The target was the ferric uptake regulation protein from Methanomicrobia: MSNLQDSDPLIIKALRGKGYKATPQRIAIGQFVLHNHAHPTAQRIYSEVKKVYPTVSLATIYKTVQILKEVGLIQEFNLEKDQARFDPNMEPHAHLVCLQCKSINDCTDPMISEIVDRMSNEVDFSAGEWNFNIFGICSNCRRKKSICD

The starting design was a 92-residue minibinder: GFNIYEVIDKKIEKKFEKKLKKLVKKALKTGIPIKKALKKFKKYLIKHFKEESGVSDEEIKENSIDIARYARAFMALYMDKKGLDFKKEYNQ

Backbone model:
């Protein structure tokens, strides 16, 4: 039986608000994603939750994360075709993505949301969901290349 | 809106795994790229949703991104379980 004192009541509320039972599997999925700032894929979530709940299905992973996204607890973004990543950081930020090692680092700056607001207002556009991804080479990978790996 | 994942249960995923096993095995034996096997698997999923789950063409279109994501993740997990390197095979 899961320890509901350590669980996030927001997960339970979100599931029940969308007509789903707050099963231990679904709560575990939510706990993993909401406390994971490494931008996990659905495959990573599945692999980790399966260690505790071997009967969990991939469809259950997607159902749960979709509910959490719909209620605004997480967001998703893509760095590769058809491979969603999930992010509990709902504050405006950018993702710095290394093309070599595939590391993803959050970068916050108030200017990010200001730019979105300014650009949207200039054309009378009501901005909804957005993400800000910058692709490059991280300092660790640049040092390896500079040392002639 | 309609959530494609609501029509998928564990019994149906076992069916999907059986079909995927055939597609991956054929691709590896014949040298067909894993990307093409994934395309065939996606077509199989769409056929299943329409014929077995009663999902409309409009609902398929609305869920096309989710279906593609599910198909890719399902294949990656299956190949990993079988000791196959999905990333290596997919990027060939």
């Amino acid at each position: 039986m899961s320890n509901l004192q350590d669980s996030d009541p927001l997960i339970i509320k979100a599931l029940r608000g969308k007509g789903y039972k707050a099963t231990p599997q679904r709560i575990a999925i939510g706990q993993f994603v909401l406390h994971n700032h490494a931008h996990p894929t659905a495959q990573r979530i599945y692999s980790e939750v399966k260690k505790v709940y071997p009967t969990v299905s991939l469809a259950t992973i997607y159902k749960t994360v979709q509910i959490l996204k719909e209620v605004g607890l997480i967001q998703e973004f893509n760095l590769e075709k058809d491979q969603a990543r999930f992010d509990p950081n709902m504050e405006p930020h950018a993702h710095l993505v290394c093309l070599q090692c595939k590391s993803i680092n959050d970068c916050t700056d108030p200017m990010i949301s200001e730019i979105v607001d300014r650009m949207s207002n200039e054309v009378d556009f009501s901005a909804g969901e957005w993400n800000f991804n910058i692709f490059g080479i991280c300092s660790n990978c640049r040092r390896k290349k500079s040392i002639c790996d | 809106g309609f959530n494609i994942y609501e029509v998928i249960d564990k019994k149906i995923e076992k069916k999907f795994e059986k079909k995927l096993k055939k597609l991956v095995k054929k691709a590896l034996k014949t040298g067909i790229p894993i990307k093409k096997a994934l395309k065939k698997f996606k077509k199989y999923l769409i056929k299943h949703f329409k014929e077995e789950s009663g999902v409309s063409d409009e609902e398929i279109k609305e869920n096309s991104i989710d279906i593609a994501r599910y198909a890719r993740a399902f294949m990656a997990l299956y190949m990993d379980k079988k000791g196959l390197d999905f990333k290596k095979e997919y990027n060939q």

The site centred on the target's helical residues Leu58, Ala59, Tyr62, Lys63 and Gln66, with Gln43, Tyr46 and Tyr20 nearby. It extended to a polar, partly acidic stretch from Glu76 to Ala84. The binder met this surface with its N-terminal loop, helix 1 and helix 3.

All structures and effects came from comparing computed predictions, and none was measured. Each candidate was built from, and compared with, the parent sequence, meaning the best design up to that point.

## Candidate 1: Ala73Arg

With Ala73Arg, the binder was predicted to bind less avidly than the parent sequence. Ala73, in helix 3, had rested against the target's Gln43 and Tyr62. With arginine there, no reliable binding arrangement emerged. A long, charged side chain probably could not fit where a methyl group had sat, and the swap was dropped.

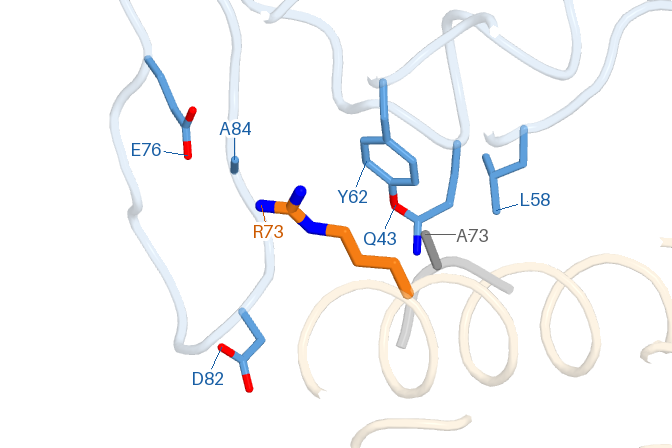
Ala73Arg near the target's Gln43, Leu58 and Tyr62, with the old side chain gray, the new one orange and target residues blue. Here and below, any dashes link polar atoms that lie close in one sampled model; the text counts only contacts that most of the models share.

## Candidate 2: Lys10Asn

For Lys10Asn, the predicted call was greatly enhanced binding. Lys10, in helix 1, had only grazed the target's Thr55 and Ser57, whereas asparagine hydrogen-bonded to the Thr55 backbone. A short amide is less flexible than lysine and may have anchored this edge more readily. Elsewhere, the binder's Glu6 gained a salt bridge to the target's Lys63, while its Arg69 lost a hydrogen bond to the target's Asn78. This candidate became the parent sequence.

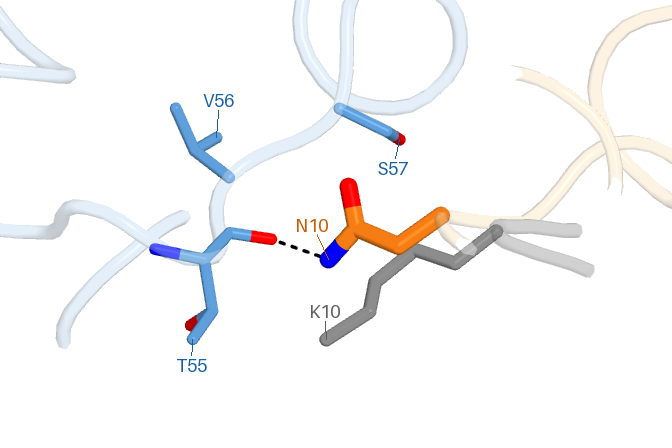
Lys10Asn beside the target's Thr55, Val56 and Ser57.

## Candidate 3: Tyr5Gln + Leu77Met

Judged against the parent sequence, Tyr5Gln + Leu77Met conferred sharply diminished predicted binding. Tyr5, in the N-terminal loop, had lain against the target's Ala59, Tyr62 and Lys63, and Leu77, in helix 3, against its Gln43, Tyr46 and Leu58. The candidate could not be placed with confidence and was discarded. Losing the aromatic ring or trading branched leucine for flexible methionine could each have loosened the packing.

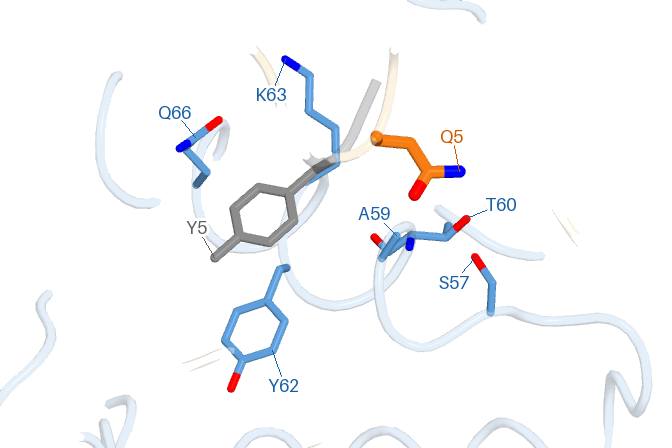
Tyr5Gln, laid onto the earlier design's pose, near the target's Ala59, Tyr62 and Lys63.

## Candidate 4: Asn10Lys + Phe74Met

The binder with Asn10Lys + Phe74Met was expected to bind far less avidly, and was set aside. No dependable pose was found. Restoring lysine removed the amide that had bonded to the target's Thr55 backbone, while methionine replaced a helix 3 ring that had covered the target's Leu58. Because the reversal alone would have undone a large gain, the cost of Phe74Met remained unclear.

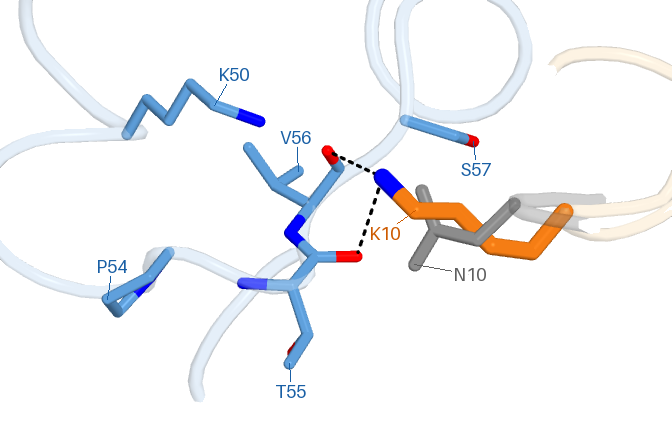
Asn10Lys near the target's Pro54, Thr55 and Ser57.

## Candidate 5: Asp66Tyr + Arg69Phe

The prediction for Asp66Tyr + Arg69Phe, both in helix 3, was greatly reduced binding. The binder's position 66 made only glancing contact before and after. Phe69 kept the backbone hydrogen bond to the target's Tyr62 and the packing around its Asp82 and Ala84, but lost arginine's salt bridge to its Glu76.

The pose also shifted, separating the binder's Asn3 from the target's Gln66 and its Tyr5 from the target's Ala59. Added nonpolar bulk may have suited this polar region poorly, though neither swap was isolated. Both were dropped.

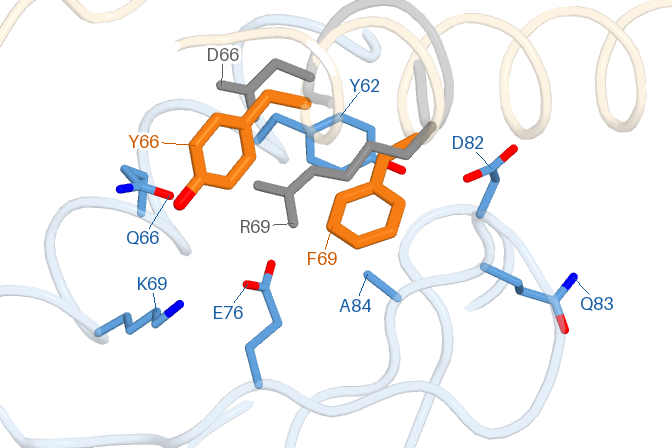
Arg69Phe and Asp66Tyr with the target's Tyr62, Gln66, Glu76 and Asp82.

## Candidate 6: Tyr5Trp + Ile8Ser

Relative to the parent sequence, Tyr5Trp + Ile8Ser conferred diminished binding in the model. Tryptophan kept tyrosine's contacts with the target's Ala59, Tyr62 and Lys63, but serine scarcely reached Ala59, which Ile8 had covered from the same loop. The binder's Asn10 also lost its bond to the target's Thr55, although its Arg69 regained the bond to the target's Asn78. Either the lost nonpolar cover or the larger ring may have unsettled the loop. Neither swap was kept.

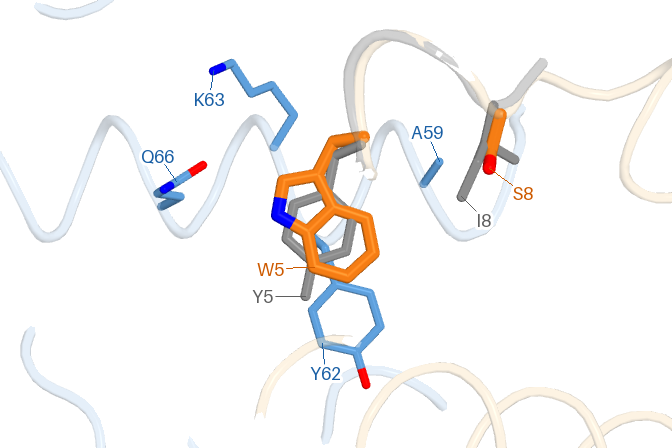
Tyr5Trp and Ile8Ser beside the target's Ala59, Tyr62 and Lys63.

## Candidate 7: Tyr5Phe + Glu6Asp

With Tyr5Phe + Glu6Asp, the binder was predicted to bind more avidly, and both swaps were carried forward. Phenylalanine touched the same target residues as tyrosine, suggesting that the hydroxyl was dispensable. Aspartate preserved the hydrogen bond to the target's Tyr20 and the salt bridge to its Lys63, while its packing moved from Lys63 to Tyr20.

The binder's Arg69 again bonded to the target's Asn78, and its Asn3 lost the bond to the target's Gln66. The shorter acid may have held the loop more firmly, but the credit could not be divided.

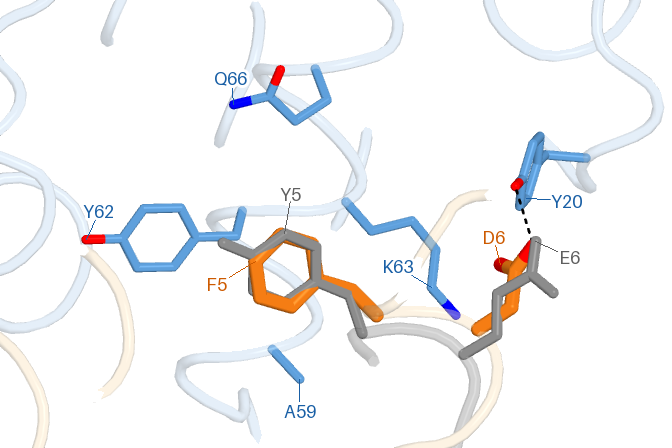
Tyr5Phe and Glu6Asp with the target's Tyr20, Tyr62 and Lys63.

## Candidate 8: Asn3Ser + Arg69His

For Asn3Ser + Arg69His, the computed verdict was enhanced binding, giving a new parent sequence. Asn3 had been only brushing the target, whereas serine hydrogen-bonded to its Gln66. His69 gave up the salt bridge to the target's Glu76 but kept the bonds to its Tyr62 and Asn78 and the packing on Tyr62, Asp82 and Ala84. That salt bridge therefore seemed unnecessary. Histidine, unlike phenylalanine, offered a compact ring with polar atoms, although Ser3 could also have supplied the gain.

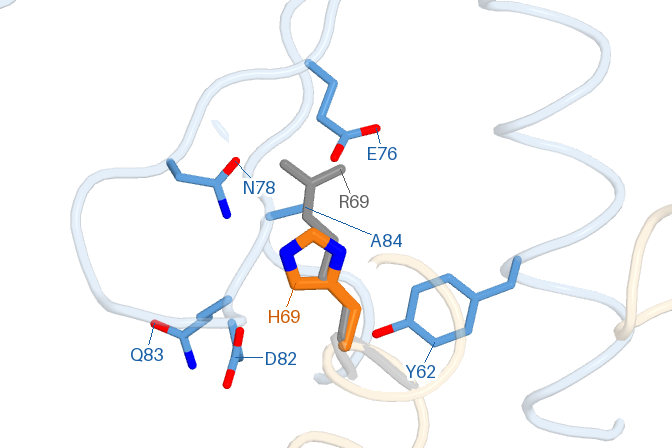
Arg69His among the target's Tyr62, Glu76, Asn78 and Asp82.

## Candidate 9: Ala73Ser + Lys82Gln

Compared with the parent sequence, Ala73Ser + Lys82Gln conferred essentially no change in predicted binding. Serine kept alanine's packing on the target's Gln43 and Tyr62 and added hydrogen bonds to them. The binder's position 82, further along helix 3, had no lasting target contact with either side chain. The parent sequence stood.

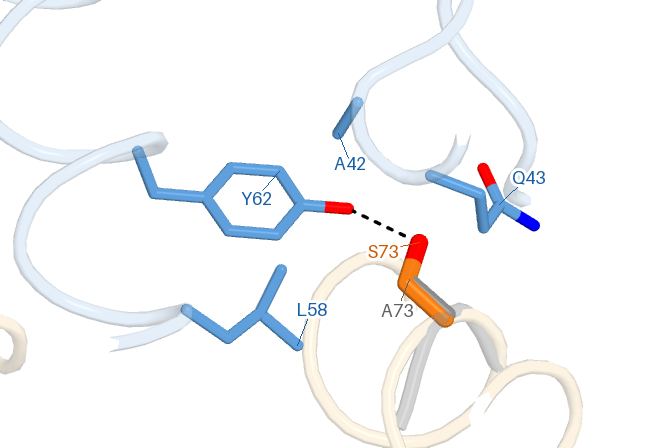
Ala73Ser near the target's Gln43 and Tyr62.

## Candidate 10: Lys42Ile + Tyr70Asn

The binder with Lys42Ile + Tyr70Asn was expected to bind much less avidly, and was discarded. Tyr70, in helix 3, had spanned the target's Leu58, Ala59 and Tyr62, while Lys42, in helix 2, had made no regular contact. The candidate had no trustworthy pose. A small polar amide failing to cover this nonpolar patch was the likelier cause, though Ile42 might have affected the binder's fold.

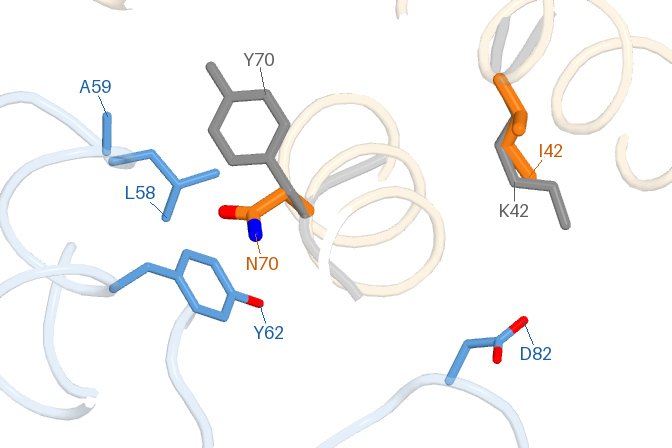
Tyr70Asn and Lys42Ile, laid onto the earlier design's pose, with the target's Leu58, Ala59 and Tyr62.

## Candidate 11: Ala73Ser

For Ala73Ser alone, the predicted call was little or no effect on binding. Serine again added hydrogen bonds to the target's Gln43 and Tyr62 while keeping alanine's packing. Burying a hydroxyl means stripping away its water, which may have cancelled the benefit of those bonds. Alanine was retained.

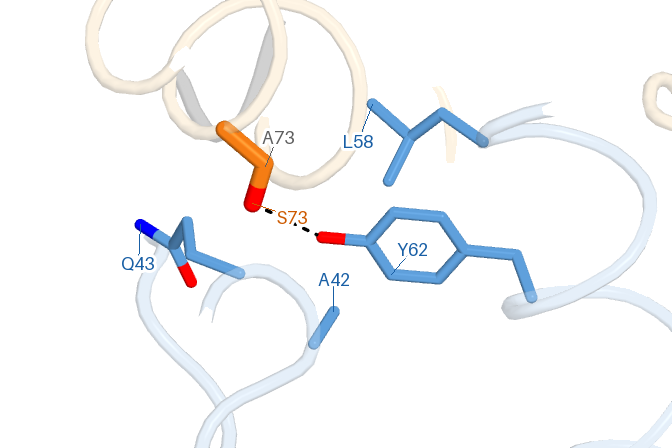
Ala73Ser with the target's Ala42, Gln43, Leu58 and Tyr62.

## Candidate 12: Arg72His + Ala73Leu

Against the parent sequence, Arg72His + Ala73Leu conferred severely diminished predicted binding. Arg72, in helix 3, had formed a salt bridge with the target's Glu80, bonded to its Lys81 backbone and lain along Asp82 and Gln83. Histidine lacked that reach and dependable charge, and leucine probably crowded alanine's space by the target's Gln43 and Tyr62. Either could explain why no convincing pose appeared, and both were dropped.

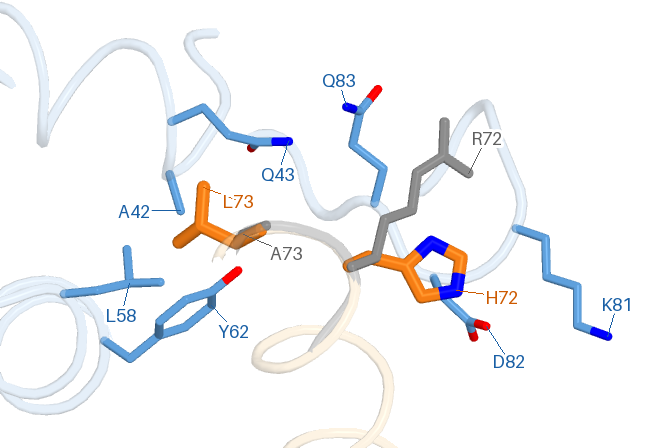
Ala73Leu and Arg72His, laid onto the earlier design's pose, near the target's Gln43, Tyr62 and Asp82.

## Candidate 13: Phe5Asn + Leu77Thr

With Phe5Asn + Leu77Thr, the binder was predicted to bind far less avidly. Both swaps put smaller, polar groups where nonpolar ones had packed: Phe5 on the target's Ala59, Tyr62 and Lys63, and Leu77 on its Gln43, Tyr46 and Leu58. As in candidate 3, changing these positions together left no reliable pose and no way to apportion the loss. The parent sequence was kept.

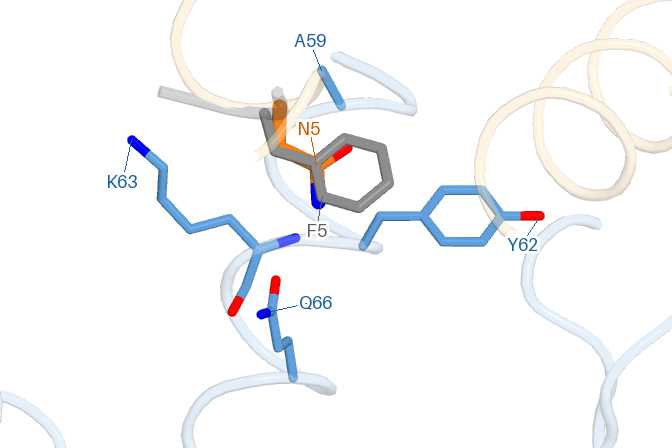
Phe5Asn near the target's Ala59, Tyr62 and Lys63.

## Candidate 14: Lys87Val

The model's call on Lys87Val was practically unchanged binding. Neither lysine nor valine at this helix 4 position held a steady contact with the target, which probably explained the indifference. The swap was not adopted.

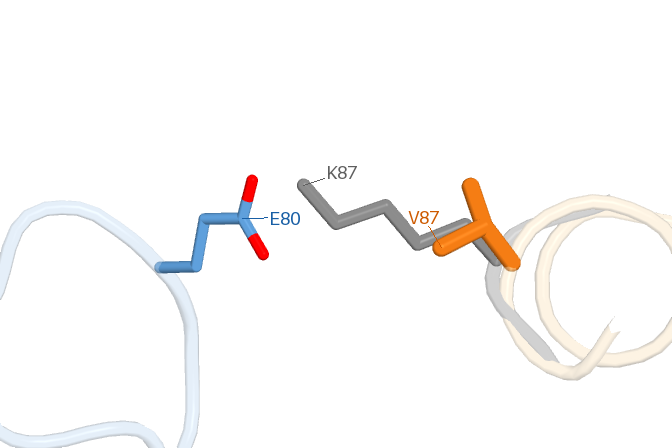
Lys87Val with the target's Glu80.

## Candidate 15: Ala68Tyr + Leu77Lys

Judged against the parent sequence, Ala68Tyr + Leu77Lys conferred greatly diminished predicted binding. Ala68, in helix 3, had packed on the target's Asp82, but tyrosine only skimmed its Lys81. Lys77 still touched the target's Tyr46 and Leu58, but no longer Gln43. The binder's His69 lost packing on the target's Tyr62 and Asp82, and its Arg72 switched salt bridge from the target's Glu80 to Asp82. Bulk at 68 or charge at 77 may have unseated the helix, and neither was kept.

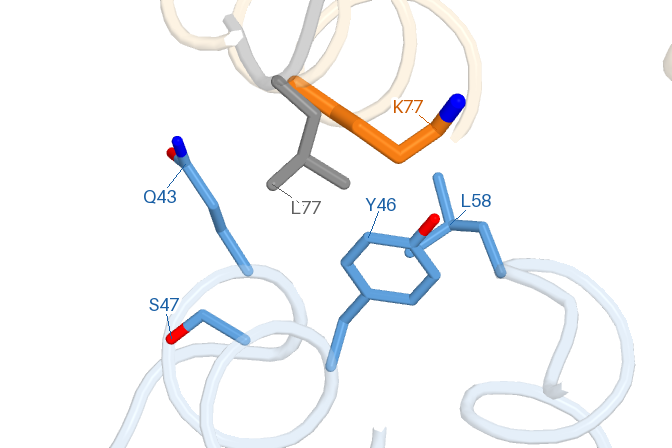
Leu77Lys beside the target's Gln43, Tyr46 and Leu58.

## Candidate 16: Asp66Asn + Arg72Trp

The binder with Asp66Asn + Arg72Trp was expected to bind less avidly, and was set aside. Asn66 lost the hydrogen bond that aspartate had by now formed with the target's Gln66. Trp72 still packed on the target's Asp82 and Gln83 and bonded to Gln83, but lost arginine's links to Glu80 and Lys81. A new salt bridge from the binder's Lys87 to the target's Glu80 apparently did not compensate. Either swap could have been responsible.

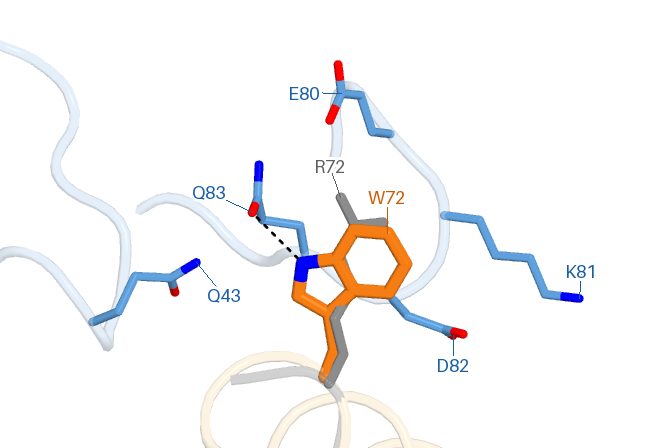
Arg72Trp near the target's Glu80, Lys81, Asp82 and Gln83.

## The best design and what the target favored

The best design was candidate 8, carrying Asn3Ser + Tyr5Phe + Glu6Asp + Lys10Asn + Arg69His. It had a confidently modelled interface and was predicted to bind far better than the start.

Its sequence was: GFSIFDVIDNKIEKKFEKKLKKLVKKALKTGIPIKKALKKFKKYLIKHFKEESGVSDEEIKENSIDIAHYARAFMALYMDKKGLDFKKEYNQ

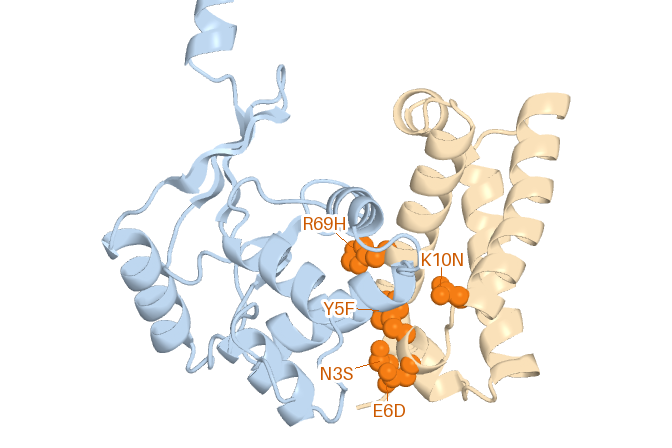
The final complex, with the target pale blue, the binder pale orange and side chains that differ from the start as orange spheres.

The predictions favored nonpolar cover over the target's Leu58, Ala59, Tyr62 and neighbouring Tyr46, supplied by the binder's Phe5, Ile8, Tyr70, Phe74 and Leu77. The binder's position 73 suited a small residue, alanine or serine.

Around that core, they favored short polar side chains. The binder's Asn10, the only gain traced to a single swap, reached the target's Thr55 backbone. Its Asp6 engaged the target's Tyr20 and Lys63, and its Ser3 and Asp66 met the target's Gln66. The binder's Glu13, never varied, bonded to the target's backbone at Leu58 and Ala59. Facing the target's Asn78 to Ala84, the preferred set was a small Ala68, a polar His69 and a long, positive Arg72.

Mostly on the evidence of paired swaps, the predictions disfavored polar or charged replacements in the core, bulk at binder positions 68 and 73, and losing arginine at 72.